Substitutions in an antibody Fv against a Microcystis low-complexity protein

The starting design was an antibody Fv that sat across the loops of a low-complexity protein from Microcystis. None of the binders described here was made or tested; their structures and binding effects were all computed.

Target sequence: MSSVTRQQLESAINNGLKIGLNGENLQGLDLSGLNLSEFDFSYANLESVNFRGANLSKAILWSVQAAKANFSQANLSGANLGTANLSQCNLSGAILRQASLLGTNLQQADLSSADLRLANLQNTILTDIIYNVQTQWPDGFRFLR

Starting design: VH: EVQLVESGGGLIQPGGSLRLSCAASGLTISTSIMHWVRQAPGKGLEWVSVLFGSGRTRYADSVKGRFTISRNNSKNTLYLQMNSLRAEDTAIYYCARQSYPAMDSWGQGTLVTVSS VL: DIQMTQSPSSVSASVGDRVTITCRASQGIKEGLAWYQQKPGKAPQLLIYAASTLHSGVPPRFSGSGSGTDFTLTITSLQPEDFASYYCQQLVSKKPFTFGGGTKVEIK

A model of the two together, with the target as the first chain:
């Protein structure tokens, strides 16, 4: 089984190459600021990964295990987060426009100042989330407090 | 256009070995989630194994320890090495590509018959 | 392992009939369910993913519904080309990616 480091991933990105990350164990890695647009992370272990400020637009994050990951200021526009575990993650200031969060677990996540306009929140678990007046919800969203 | 073509099926005696191949075009196996799925005659679909783009693998309990999924990235080809074959392994074996969240591309299948 | 229980195992129907097939997961799988159609002698083909989303090119007479553990595939006006076997599959747990036992839809 191959092991991926930040340096290997940066090298692949700089050379215009996508490497296979679905099913990978990336737990605890610092991937902050990287351009990971359209990468496929399906089924990966992303627990406690640092994605601060990363570009994850249109990334596939189907069924990832990403508890306690840091997505603060990340661009997740158009990403597929269906059935993912994002419990206790930091999504503060993240852009989730048009993202799919179908059945996603966001229990105890920090959504302060996140942009969720046009996101699919069907069956999303939102118990005990942190949010603020800057958090932008999809049209018609009703949060029961 | 995605195409998956299996080969290597045939008749083998119990205890024997066989290697199946799945040649892919229109997709890149090294970054794809690739599966083997089998179907015994007259029966339903049974998941066998997965190879993730990362190189990590999983197996059904019924084949664990006897079957090995692998790939050759330069040939864009998926393999299933089947050892210690049993009569209950008789099936059509399909390769399939998973494009989240479903197996959206399937090969035609190759028949493996295990009998004396 | 997540068991997928599909019913009925077969159904006899006429062209124009409404057909309903159910699939039950032994554990919650959220929306992580797909439906496949398989005609005799052919490989399976994807119909529906994420429980209710039609795959490209699938006629609108097919629909999927459900979440969690209980899922339904409905064909609202059965056509001659719909006589086939149908399978559900969970795609949430990667250990294993379990199929239902199948439902054969036969001409009456």
């Amino acid at each position: 089984m191959s092991s991926v480091t930040r340096q290997q991933l940066e090298s692949a990105i700089n050379n215009g190459l996508k490497i296979g990350l679905n099913g990978e164990n990336l737990q605890g890695l610092d991937l902050s600021g990287l351009n990971l647009s359209e990468f496929d992370f399906s089924y990966a272990n992303l627990e406690s990964v640092n994605f601060r400020g990363a570009n994850l637009s249109k990334a596939i994050l189907w069924s990832v295990q990403a508890a306690k990951a840091n997505f603060s200021q990340a661009n997740l526009s158009g990403a597929n987060l269906g059935t993912a575990n994002l419990s206790q993650c930091n999504l503060s200031g993240a852009i989730l426009r048009q993202a799919s969060l179908l059945g996603t677990n966001l229990q105890q996540a920090d959504l302060s100042s996140a942009d969720l306009r046009l996101a699919n929140l069907q069956n999303t678990i939102l118990t005990d989330i942190i949010y603020n007046v800057q958090t932008q919800w999809p049209d018609g969203f009703r949060f029961l407090r | 256009e995605v195409q998956l073509v299996e080969s290597g099926g045939g008749l083998i005696q119990p205890g024997g070995s066989l290697r199946l191949s799945c040649a892919a075009s229109g997709l890149t196996i090294s970054t794809s989630i690739m599966h083997w799925v089998r179907q015994a005659p007259g029966k339903g679909l049974e998941w066998v194994s997965v190879l993730f783009g990362s190189g990590r693998t999983r197996y059904a309990d019924s084949v664990k320890g006897r079957f090995t999924i692998s790939r050759n990235n330069s040939k864009n080809t998926l393999y299933l090495q089947m050892n210690s074959l049993r009569a209950e392994d008789t099936a059509i074996y399909y390769c399939a590509r998973q494009s989240y969240p479903a197996m959206d591309s399937w090969g035609q299948g190759t028949l493996v018959t295990v009998s004396s | 392992d997540i068991q997928m229980t599909q019913s009925p195992s077969s159904v006899s129907a006429s062209v124009g009939d409404r057909v309903t097939i159910t699939c039950r997961a032994s554990q919650g799988i959220k929306e992580g369910l797909a439906w496949y159609q398989q005609k005799p002698g052919k490989a399976p083909q994807l119909l529906i993913y994420a429980a209710s989303t039609l795959h490209s090119g699938v006629p609108p007479r097919f629909s999927g519904s459900g979440s969690g553990t209980d899922f339904t595939l409905t064909i609202t006006s059965l056509q001659p080309e719909d006589f086939a076997s149908y399978y559900c599959q969970q795609l949430v747990s990667k250990k294993p990616f379990t199929f239902g036992g199948g439902t054969k839809v036969e001409i009456k």

Numbering runs sequentially along each chain, with binder residues marked VH or VL and unmarked residues belonging to the target. VH T31, G53 and S54 hydrogen-bonded to target N22, and VH R56 formed a salt bridge with target E24. Target Y43 lay among VH I33, F52 and Q98 and VL L91, K94 and F97. VH Y100 and P101 rested against target W62, while the light chain reached on to target S63, T83, L102, G103 and N123. This design was the first reference, meaning the best so far, on which each round was built and against which it was judged.

Round 1 made the substitution VL K30F. The lysine had touched target T83 and G103 and hydrogen-bonded to the T83 backbone. The predicted change in binding was an increase, and the variant became the reference. Phenylalanine kept both neighbours without the hydrogen bond, suggesting that an uncharged side chain suited this patch.

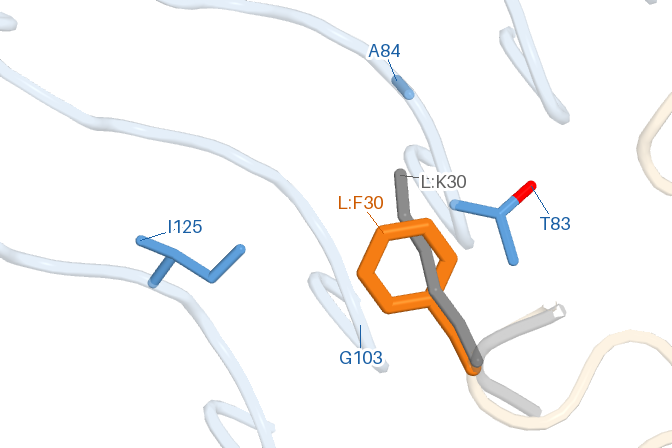
VL K30F near target T83 and G103, with the old side chain gray, the new one orange and target residues blue. Throughout, dashed lines are the polar contacts of just the one model drawn; the discussion ignores those that don't recur across predictions.

Round 2 combined VH R56K and Q98M with VL F30G and E31N. The old residues had met, respectively, target E24, Y43, the T83 and G103 patch, and L102 with N123. Binding was predicted to worsen greatly, so the reference stood. Lysine preserved the salt bridge, but methionine lost the hydrogen bond to Y43, glycine made no lasting contact, and asparagine no longer reached N123. These losses may have added up.

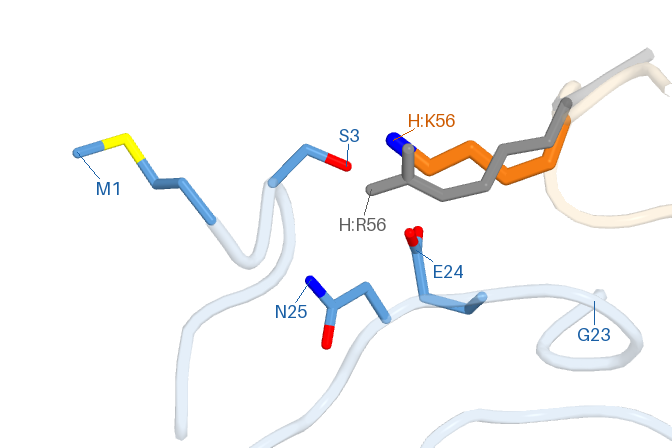
VH R56K near target G23 and E24.

Round 3 paired VH G53S and R56Y, where the glycine backbone had bonded to target N22 and arginine had paired with E24. Carrying these, the Fv was expected to be a far weaker binder than the reference, and they were dropped. Serine added contacts with G20 and N22, and tyrosine lay against G23 without a salt bridge. However, VH T31 and S54 lost backbone hydrogen bonds to target N22, so the loops may have been displaced.

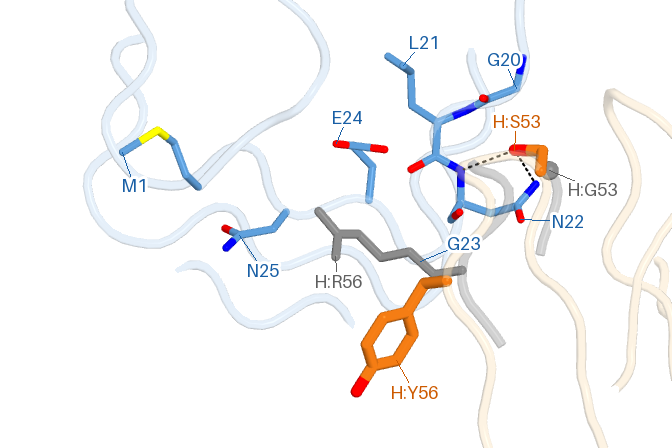
VH R56Y and G53S near target G20, N22, G23 and E24.

Round 4 introduced VH Y100H with VL F30Q, E31Q and V92Y. In the reference, tyrosine had bonded to target N80, phenylalanine had touched T83 and G103, glutamate L102 and N123, and valine S63 and T83. Modelled binding surpassed that of the reference, and all four were carried forward. VH H100 had no stable contact, but VL Q30 gained a hydrogen bond to the target G103 backbone, and VH R56 gained one to target S3. VL Q31 and Y92 kept their predecessors' contacts. Glutamine's neutral, hydrogen-bonding amide may have suited this edge, though no substitution was tried alone.

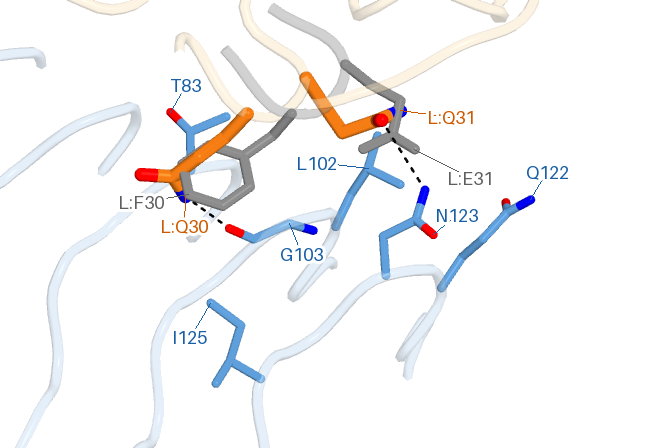
VL E31Q and F30Q near target T83, L102, G103 and N123.

Round 5 made VH F52H and R56K with VL Q31V and K94F. Phenylalanine had spanned target N22, G23 and Y43, arginine had engaged S3 and E24, glutamine had bonded to N123, and lysine to the Y43 backbone. The computed effect on binding was a large decrease, leaving the reference unchanged. Histidine reached only N22, the new lysine moved to G23, and the nonpolar VL replacements packed without hydrogen bonding. Backbone bonds to N22 also vanished, so the damage was probably spread across the interface.

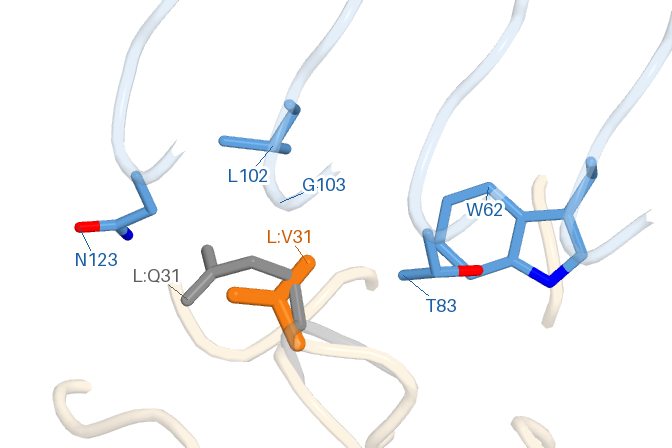
VL Q31V near target L102 and N123.

Round 6 tried VH G53P and VL Q30H, replacing residues bonded to target N22 and G103. In the prediction, binding worsened sharply, and neither was kept. The Fv could not be placed reliably, so no new contacts could be read. Proline restricts the backbone and lacks an amide hydrogen, which might have disrupted the turn beside N22.

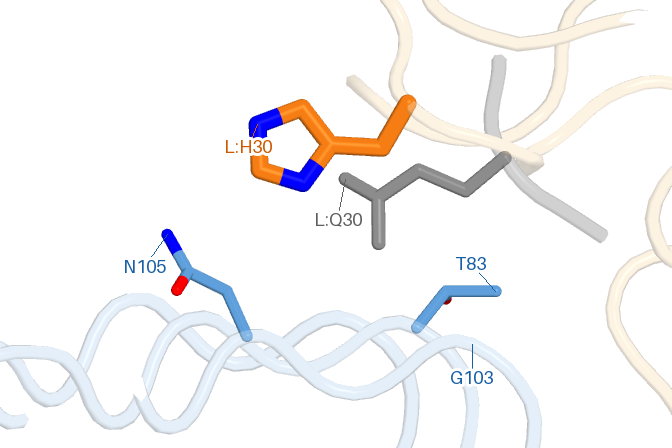
VL Q30H near target T83, G103 and N105.

Round 7 brought in VH S32Y and VL F97Y. Serine had only grazed target N22, and phenylalanine had rested against Y43. With both tyrosines, the Fv was predicted to bind far more weakly than the reference, which stayed. Local contacts hardly changed, yet VH T31 and S54 lost backbone bonds to target N22, and VH R56 lost its bond to target S3. The extra bulk may have shifted the heavy-chain loops.

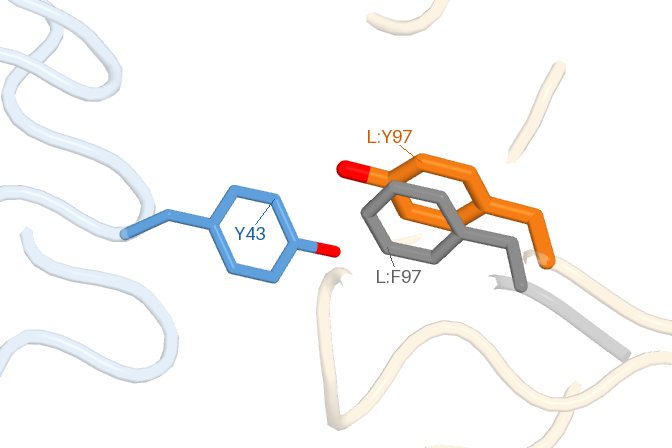
VL F97Y beside target Y43.

Round 8 combined VH I33R and R56G with VL Y92Q and S93T. Isoleucine had touched target N22 and Y43, arginine S3 and E24, and tyrosine S63 and T83; serine had no regular partner. Predicted binding trailed the reference by a wide margin, and the set was discarded. No dependable binding arrangement emerged. A long, charged arginine may have fitted poorly between N22 and Y43, but its effect could not be separated from the rest.

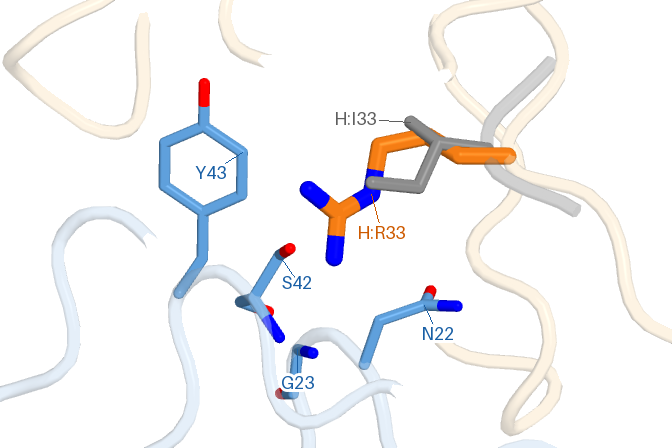
VH I33R laid onto the earlier design's pose, near target N22 and Y43.

Round 9 made only VH P101G, removing a ring that had leaned on target W62. The predicted change in binding was essentially none, and the reference kept its proline. Glycine scarcely reached W62, and hydrogen bonds to target G23 and N80 appeared elsewhere as others to S3 and Y43 disappeared. The proline's packing therefore seemed either modest in value or compensated.

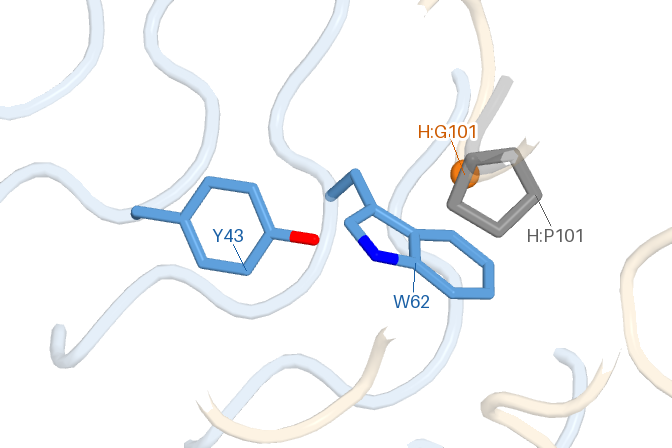
VH P101G near target Y43 and W62.

Round 10 introduced VH I33L, F52L, G53A and R56K, at positions that together had covered target S3, N22, G23, E24 and Y43. Binding was computed to deteriorate greatly, and the reference was retained. The model gave no trustworthy placement. Although each substitution looked chemically mild, together they may have spoiled the fit around N22.

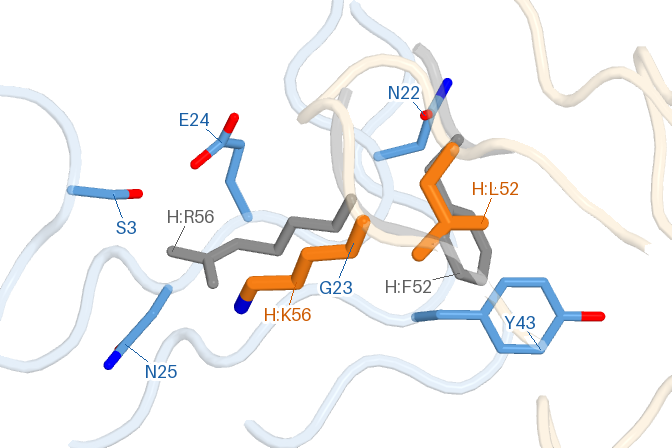
VH R56K and F52L near target N22, G23, E24 and Y43.

Round 11 paired VH I29V with VL P96G, at positions lacking persistent target contact. Carrying these, the Fv was expected to be a stronger binder, and it became the reference. Neither new residue engaged the target steadily, so the contacts did not explain the gain. An indirect effect on loop shape or flexibility was possible.

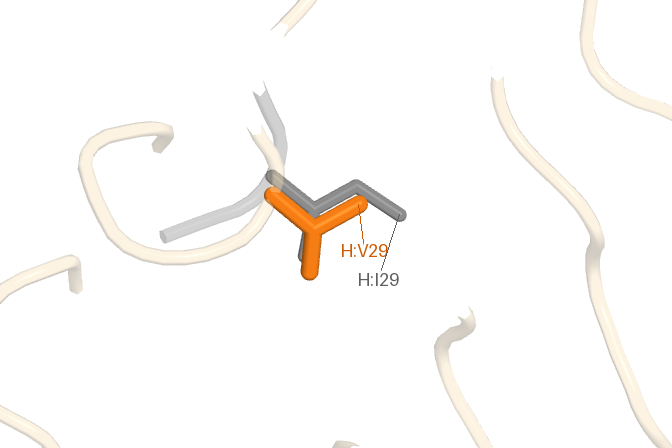
VH I29V, with no target residue close enough to be drawn.

Round 12 made VH F52L, G53Y and R56P with VL Y92F. The VH residues had met target N22, G23, E24 and Y43, and the tyrosine S63 and T83. Modelled binding fell far behind that of the reference, which remained. The complex was too uncertain to show contacts. A bulky ring replacing glycine, with a proline nearby, could have distorted the loop facing N22.

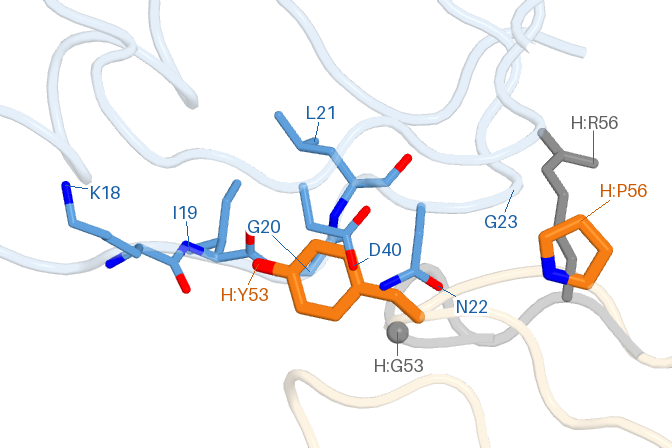
VH G53Y and R56P laid onto the earlier design's pose, near target G20, N22 and G23.

Round 13 tried VL G32L and L91F. Glycine had brushed target W62 and T83, and the leucine backbone had bonded to Y43 and W62. The predicted result was a large decrease in binding, and both were dropped. No reliable orientation was found. Both side chains grew, so crowding near W62 was a plausible cause.

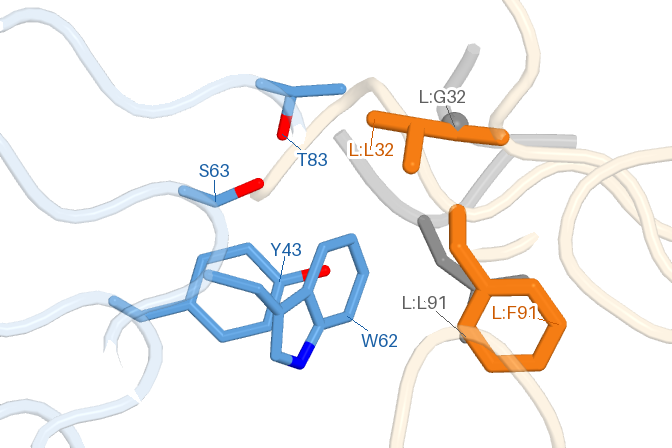
VL L91F and G32L near target Y43, W62 and T83.

Round 14 paired VH R56L with VL Q31M. Arginine had formed the salt bridge with target E24, while glutamine had touched L102 and bonded to N123. Binding was predicted to hold about level, and the reference stood. Leucine lay against G23, and methionine against L102 and N123. Packing may have offset the lost polar interactions, neither of which appeared essential.

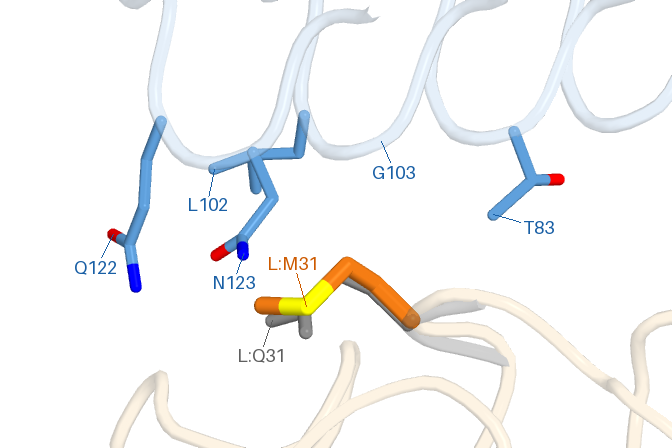
VL Q31M near target L102 and N123.

The best design came from round 11 and was predicted to bind far better than the start, with a confidently modelled interface. It carried VH I29V and Y100H, and VL K30Q, E31Q, V92Y and P96G.

Final design: VH: EVQLVESGGGLIQPGGSLRLSCAASGLTVSTSIMHWVRQAPGKGLEWVSVLFGSGRTRYADSVKGRFTISRNNSKNTLYLQMNSLRAEDTAIYYCARQSHPAMDSWGQGTLVTVSS VL: DIQMTQSPSSVSASVGDRVTITCRASQGIQQGLAWYQQKPGKAPQLLIYAASTLHSGVPPRFSGSGSGTDFTLTITSLQPEDFASYYCQQLYSKKGFTFGGGTKVEIK

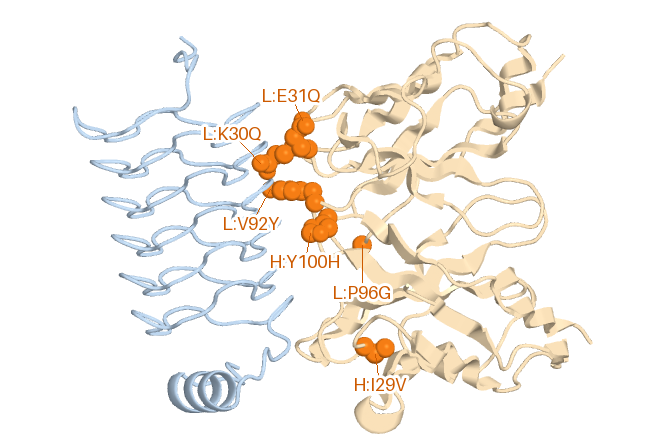
The whole final complex, with the target pale blue, the binder pale orange and side chains that differ from the start as orange spheres.

For this target, the predictions favored preserving the backbone hydrogen bonds from VH T31, G53 and S54 to target N22, and from VL L91 and Y92 to target Y43, W62 and S63. Around target Y43, they favored nonpolar packing from VH I33 and F52 and VL F97, with polar partners at VH Q98 and VL K94. VL positions 30 and 31 did well with uncharged side chains long enough to reach target T83, G103 and N123. The VH R56 salt bridge and VH P101 ring appeared replaceable. The predictions argued against replacing VH G53, or adding bulk at VH 32 with VL 97 or at VL 32 with VL 91, although each warning came from substitutions made together.